# A nanobody against the loops of mannose-1-phosphate guanyltransferase beta

The loops at this site on eukaryotic mannose-1-phosphate guanyltransferase beta mix acidic and basic side chains with isoleucines and exposed backbone. A binder has to cover the nonpolar surface while finding partners for the polar groups around it. All structures and outcomes described here were model predictions, and none was tested at the bench.

Target sequence: MALYLSHVRQTSPERLAEGDSFVGNVLVDPSAKIGQGCRIGPSVVIGPNVIIEDGVCLSSSTVLRGARICSHAWVQSSIIGWQSIVGKWVRMESVSVLGEDVIIQDELYVNGARILPHKNITVSSPDPQIIM

Starting nanobody: QVQLVESGGGLVQAGGSLRLSCAASGSISSDNMMGWYRQAPGKQRELVAAINSYGAIYYADSVKGRFTLSRDNAKNTVYLQMNSLKPEDTAVYYCNVFDGGNYWGQGTQVTVSS

Numbering runs sequentially along each chain, without an antibody numbering scheme. At the start, the nanobody's CDR2 spanned the target's I103, D106 and H118, its CDR1 reached Q83 and D101, and its CDR3 lay by R65. Each mutant was compared with the parent sequence, the best design up to that point, and replaced it only if predicted to bind better.

## 1. F98H

The binder's F98, in CDR3, rested against the target's R65, G66 and Q83. Histidine was predicted to be tolerated, with no advantage over the parent sequence. H98 kept only the Q83 contact, adding a hydrogen bond through its own backbone, while the binder's Y37 engaged the target's R68. These gains may have offset the lost packing.

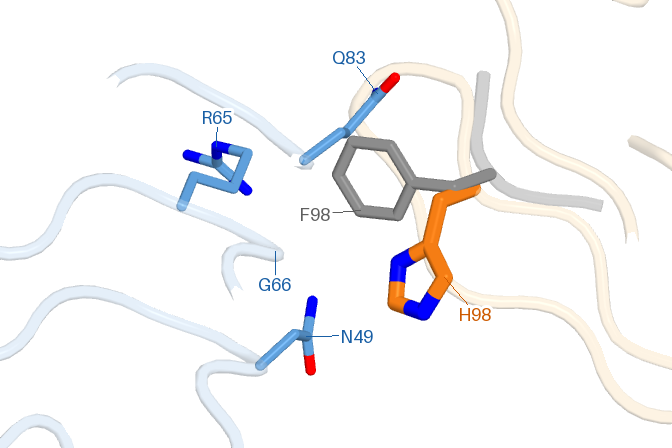
F98H beside the target's N49, R65, G66 and Q83, with the old side chain gray, the new one orange and target residues blue. Dashes in these pictures mark polar contacts in a single prediction; some don't hold up in repeat predictions, and the text doesn't count them.

## 2. Y58G

In CDR2, Y58 lay across the target's C70, I85, G87, I103 and D106, and hydrogen-bonded to D106. The glycine mutant was a far poorer predicted binder. It could not be placed reliably on the target, probably because removing the side chain sacrificed both a broad nonpolar contact and a polar anchor.

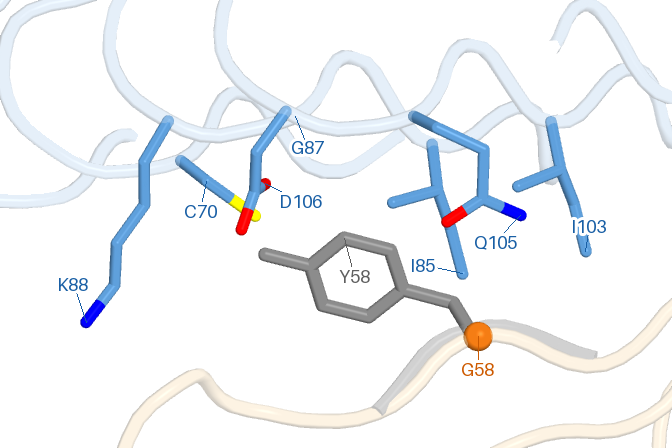
Y58G laid onto the earlier design's pose, with the target's C70, I85, G87, I103 and D106.

## 3. Y58F

This change kept the ring of Y58 but removed the hydroxyl available to the target's D106. It was predicted to bind worse, though less severely than the glycine mutant. The binding position was again uncertain. The comparison suggested that the ring and hydroxyl each contributed.

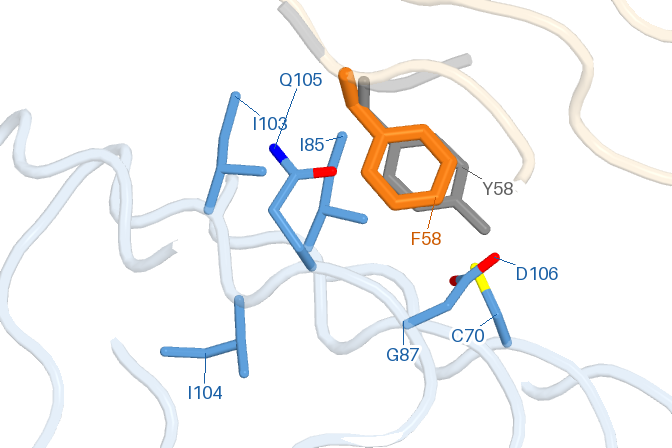
Y58F with the target's C70, I85, I103 and D106.

## 4. N32H/I57T

N32, in CDR1, only grazed the target's D101, while I57, in CDR2, used its backbone to hydrogen-bond to the target's Q105. The double mutant was a much better predicted binder and became the parent sequence.

T57 kept the backbone bond, and H32 brushed the target's Q83. Elsewhere, the binder's D31 backbone bonded to Q83, M33 reached the target's I85, and Y37 bonded to the target's R68, although the bond from the binder's G100 to R65 disappeared. The benefit may have come from this resettling of the interface, but neither change could be credited alone.

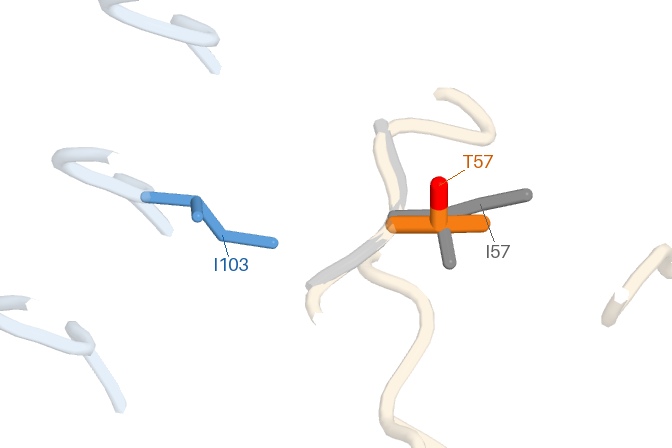
I57T beside the target's I103.

## 5. Y54S/A56I

Within CDR2, Y54 leaned on the target's H118 and A56 on its N120. Together the changes were predicted to be severely damaging, and no dependable model of the complex emerged. Serine may have given up useful ring contact, or the branched isoleucine may have crowded the target loop; this mutant could not separate the two.

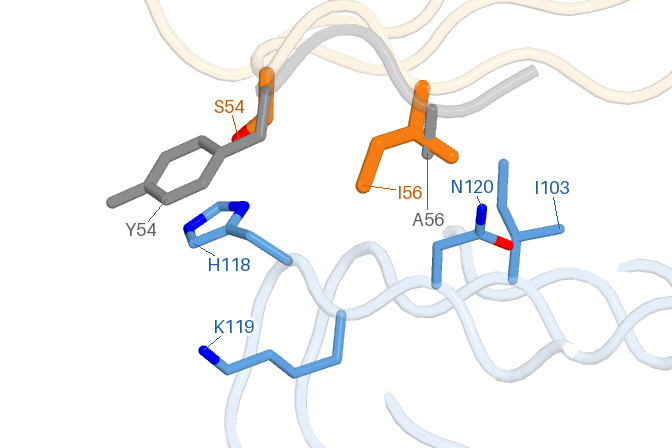
Y54S/A56I with the target's I103, H118, K119 and N120.

## 6. Y54H

Here the tyrosine against the target's H118 was exchanged for a smaller, more polar ring. The change was predicted to be advantageous and was carried forward. H54 kept the H118 contact, and the binder's Y37 settled against the target's R68. A compact ring may have fitted beside H118 more comfortably, though the local contacts showed no clear cause.

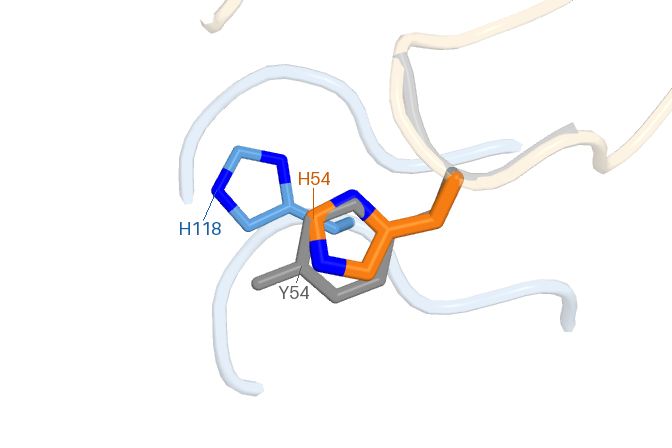
Y54H beside the target's H118.

## 7. F98H

In the current parent sequence, F98 touched the target's N49 as well as R65, G66 and Q83. This time histidine was predicted to bind worse. H98 again held only Q83, through packing and its own backbone, and the binder's D31 lost its backbone bond to that glutamine. Histidine perhaps had more to replace in this background, a reminder that tolerance can depend on the rest of the sequence.

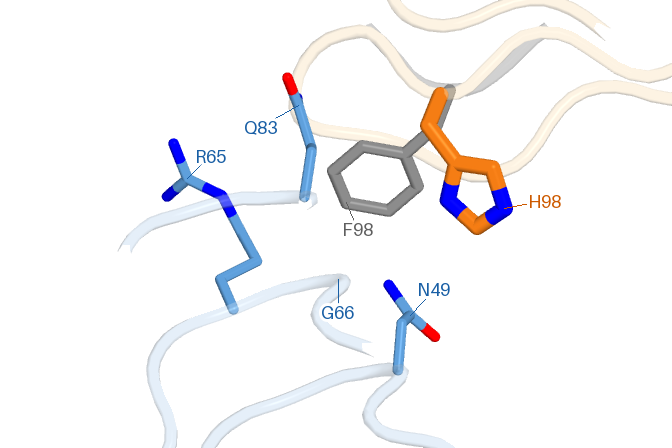
F98H with the target's N49, R65, G66 and Q83.

## 8. D31F/A56W

D31, in CDR1, touched the target's H118 and bonded through its backbone to Q83, but sat near the like-charged E100. The binder's A56 contacted the target's N120. With both made aromatic, the mutant was predicted to bind much worse.

F31 and W56 still met H118 and N120, respectively. The backbone bond to Q83 now came from the binder's M33, and the binder's N52 lost its bond to the H118 backbone. Bulk at either position could have displaced CDR2, outweighing any relief of charge repulsion.

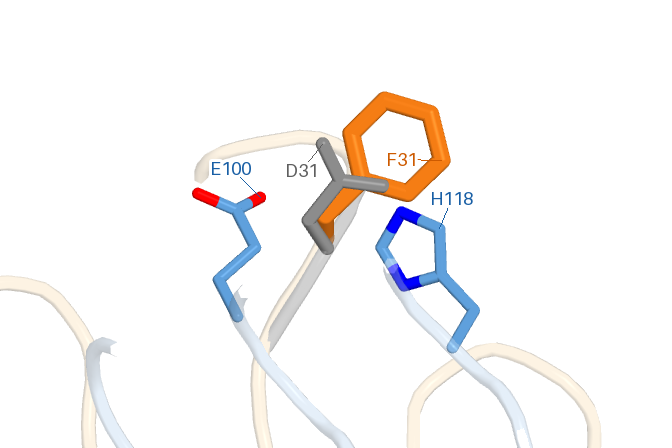
D31F beside the target's E100 and H118.

## 9. Y58W

Tryptophan replaced the tyrosine that covered the target's C70, I85, G87 and I103 and bonded to D106. The result was a far poorer predicted binder. W58 retained C70, I103 and a hydrogen bond to D106, but lost I85 and G87. An aromatic ring with a donor was apparently insufficient without tyrosine's shape.

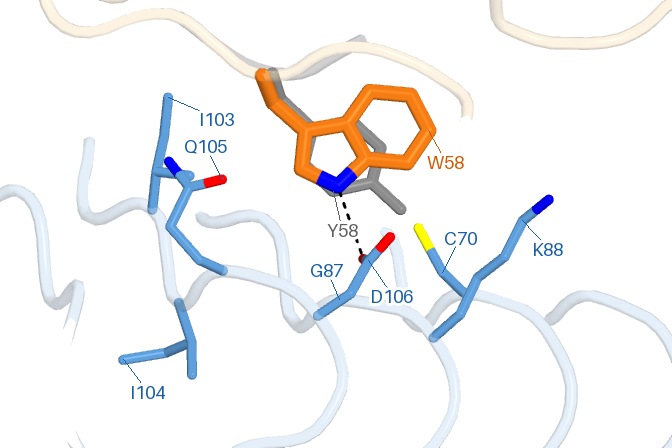
Y58W with the target's C70, G87, I103 and D106.

## 10. A56M

The small A56, next to the target's N120, became a long, flexible methionine. This was predicted to be highly damaging. M56 spread over the target's H118, K119 and N120, but the binder's D31 lost its bond to Q83, and its N52 left the target's I103. The extra reach probably came at the expense of the surrounding fit.

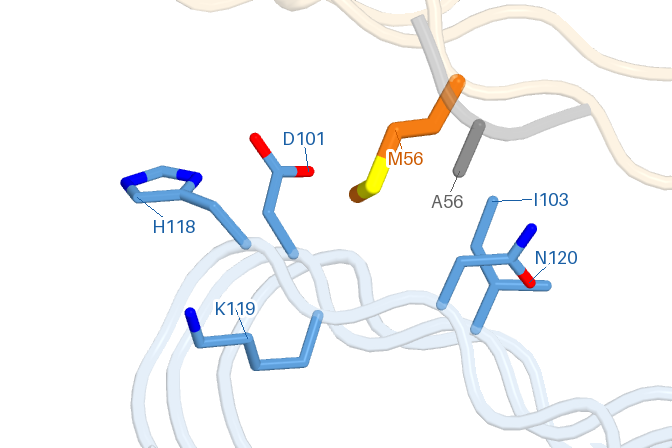
A56M with the target's D101, I103, H118, K119 and N120.

## 11. G100Y

G100, in CDR3, made only glancing contact with the target's R65. With tyrosine there, the design was predicted to bind better and became the new parent sequence.

Y100 itself merely skimmed the target's N49. The binder's M33, however, gained a backbone bond to Q83 and contacts with the target's D101 and I103, while Y37 let go of the target's R68. The effect was probably indirect, perhaps because replacing a flexible glycine restrained CDR3.

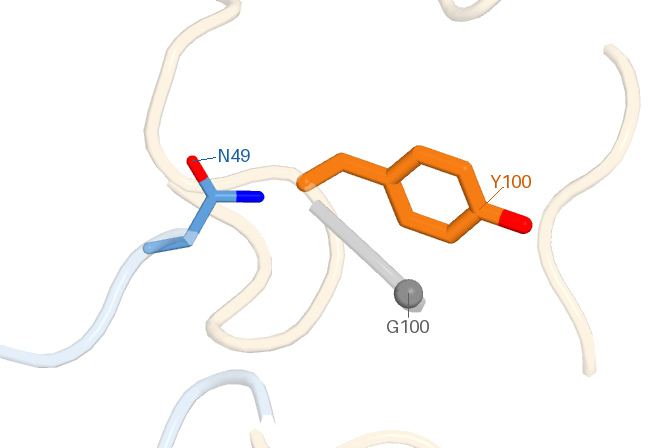
G100Y near the target's N49, with the old binder laid onto the new pose.

## 12. D99E

D99, in CDR3, formed a salt bridge with the target's R65, lay against R65 and Q83, and bonded to N49 through its own backbone. Glutamate was predicted to bind about equally well, so the parent sequence stood. E99 lost the salt bridge but kept the other contacts and reached the target's W82. The charge pair seemed replaceable.

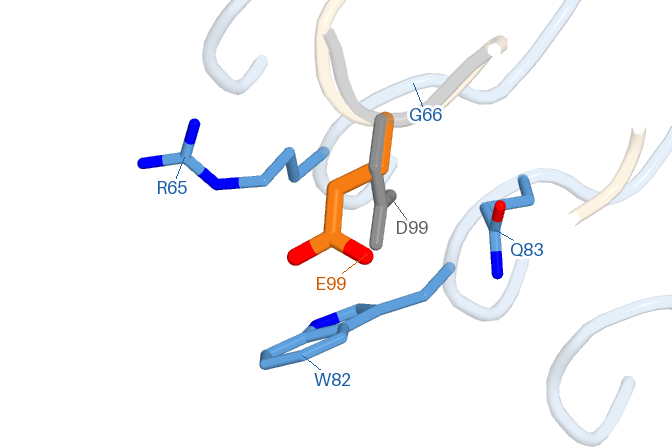
D99E with the target's R65, G66, W82 and Q83.

## 13. F98R

By now F98 sat against the target's Q83 and I85. The arginine mutant was a poorer predicted binder. R98 moved to the target's G66 and hydrogen-bonded to the backbones of N49 and G66, while the binder's M33 and D99 lost their backbone bonds to Q83 and N49, respectively. The new polar contacts apparently did not repay those losses and the missing phenyl packing.

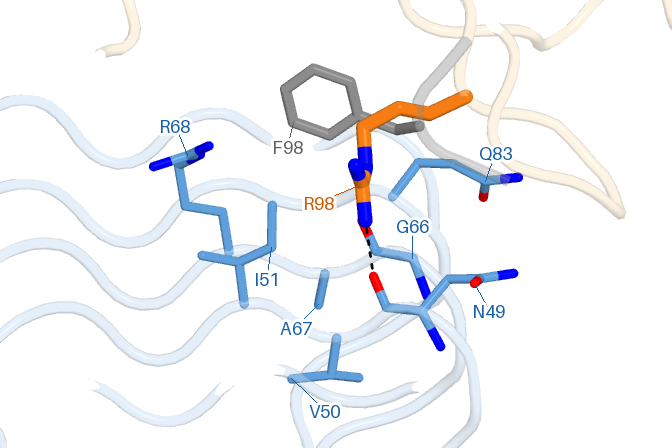
R98 of the F98R mutant among the target's N49, G66, R68 and Q83.

## 14. A50I

A50, in CDR2, was only just in contact with the target's I85. Isoleucine was predicted to bind far worse. I50 did press against I85, but the binder's F98 lost that contact, and the backbone bonds from M33 to the target's Q83 and from D99 to its N49 disappeared. Filling the apparent gap likely displaced neighbors that already fitted well.

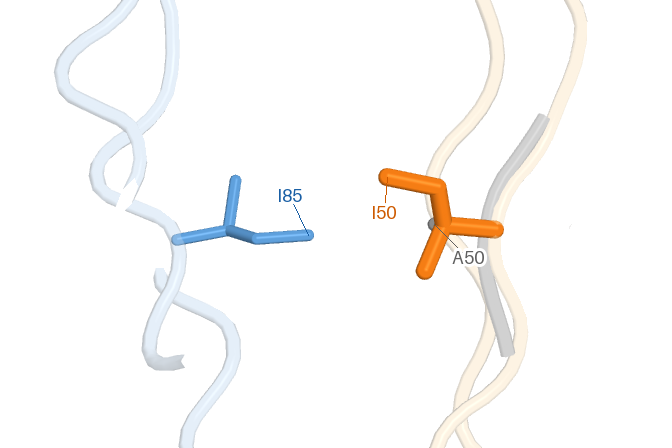
A50I beside the target's I85.

## 15. F98W

This change enlarged the ring lying against the target's Q83 and I85. It was predicted to be strongly damaging. W98 kept Q83 but lost I85; the binder's M33 also came off Q83, and D99 lost its bond to the target's N49. The indole probably fitted poorly in the space that accommodated a phenyl ring.

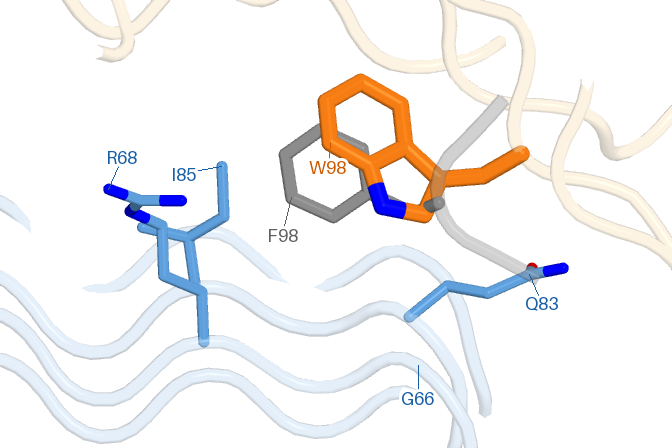
F98W with the target's G66, R68, Q83 and I85.

## 16. D99Y

Tyrosine removed the charge with which D99 paired with the target's R65. The change was predicted to be tolerated, without displacing the parent sequence. Y99 lay against the target's R65, W82 and Q83, and its backbone bonded to N49 and R65. As with glutamate, preserved backbone bonding and added packing seemed to cover for the salt bridge.

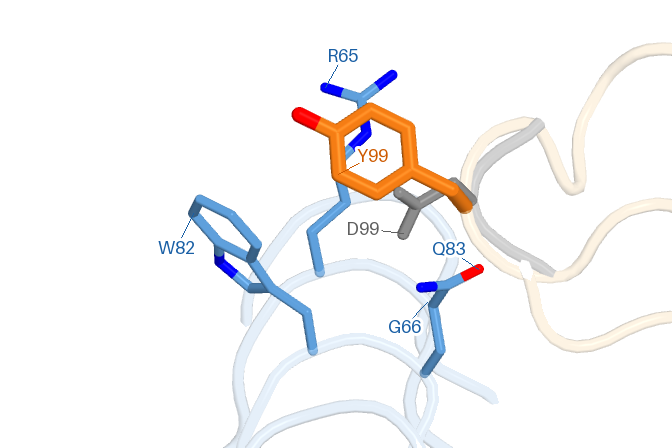
D99Y with the target's R65, G66, W82 and Q83.

## 17. N52Q

N52, in CDR2, touched the target's D101 and hydrogen-bonded to the backbones of D101 and H118. Lengthening it by one methylene gave a much poorer predicted binder, whose placement on the target was unreliable. Backbone partners have little freedom to adjust, so glutamine's amide probably overshot the position needed to bridge them.

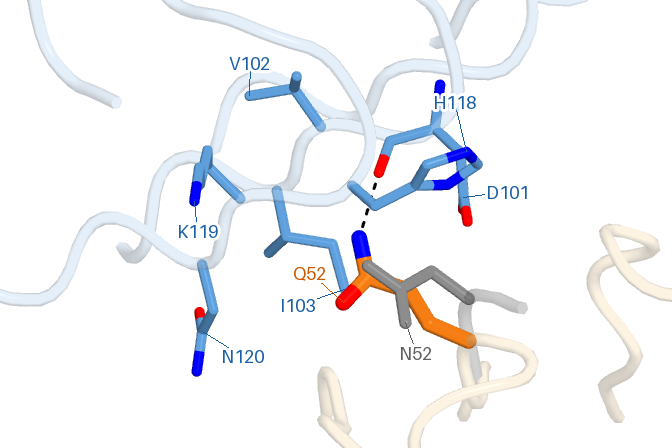
N52Q with the target's D101, V102, I103 and H118.

## 18. A56F

A phenyl ring was added to A56, which contacted the target's N120. The mutant was predicted to bind worse. F56 reached no additional target residue, and the binder's D99 lost its salt bridge to R65, though that alone hardly explained the result. Bulk again seemed unwelcome here, but methionine had fared worse in an earlier background, so size was probably not the only factor.

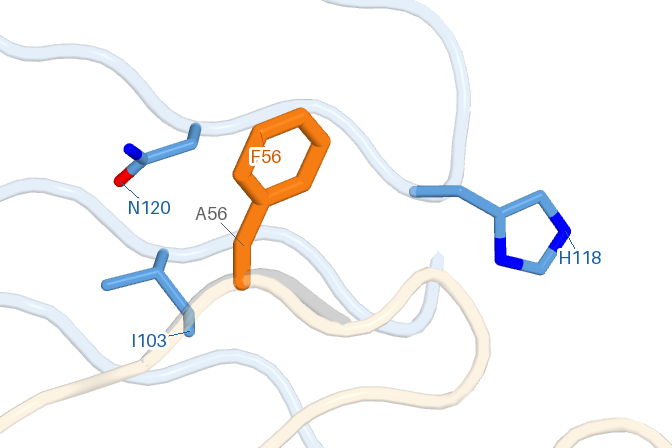
A56F with the target's I103, H118 and N120.

## The best design

The best design carried N32H/Y54H/I57T/G100Y. It was predicted to bind far better than the starting nanobody, and its interface was modelled with confidence.

Final sequence: QVQLVESGGGLVQAGGSLRLSCAASGSISSDHMMGWYRQAPGKQRELVAAINSHGATYYADSVKGRFTLSRDNAKNTVYLQMNSLKPEDTAVYYCNVFDYGNYWGQGTQVTVSS

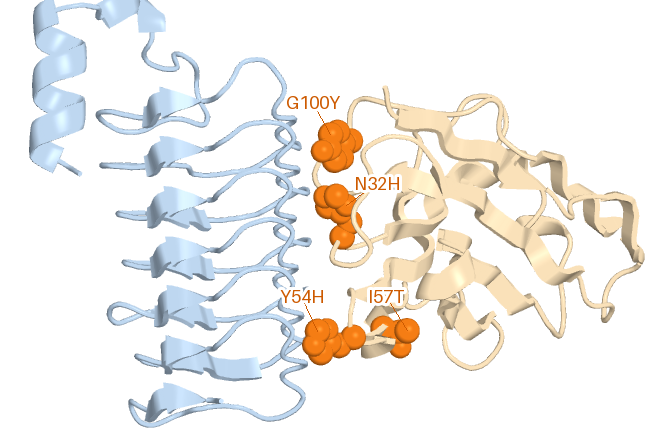
The whole final complex, with the target pale blue, the binder pale orange and the side chains that differ from the start as orange spheres.

## What this target wants from a binder

The predictions favored an interface centered on CDR2. The binder's position 58 called for tyrosine, covering the target's C70, I85, G87 and I103 while bonding to D106. Position 52 preferred asparagine's short amide between the D101 and H118 backbones, and position 54 preferred histidine to tyrosine against H118. The binder's S53 added hydrogen bonds to D101 and H118, and its framework residues D61 and K64 paired with the target's K88 and D106, though these were never varied.

Around the target's Q83 and I85, the models favored keeping the binder's M33 in place and phenylalanine at position 98. Position 99 accepted acidic or aromatic side chains that preserved its backbone bond to the target's N49. The H32/T57 pair and Y100 were favored despite making little direct side-chain contact.

The predictions argued against enlarging the binder's A50 or A56, lengthening N52, and placing tryptophan at 58 or 98. A new contact was generally a poor trade when it disturbed the packing and backbone hydrogen bonds already there.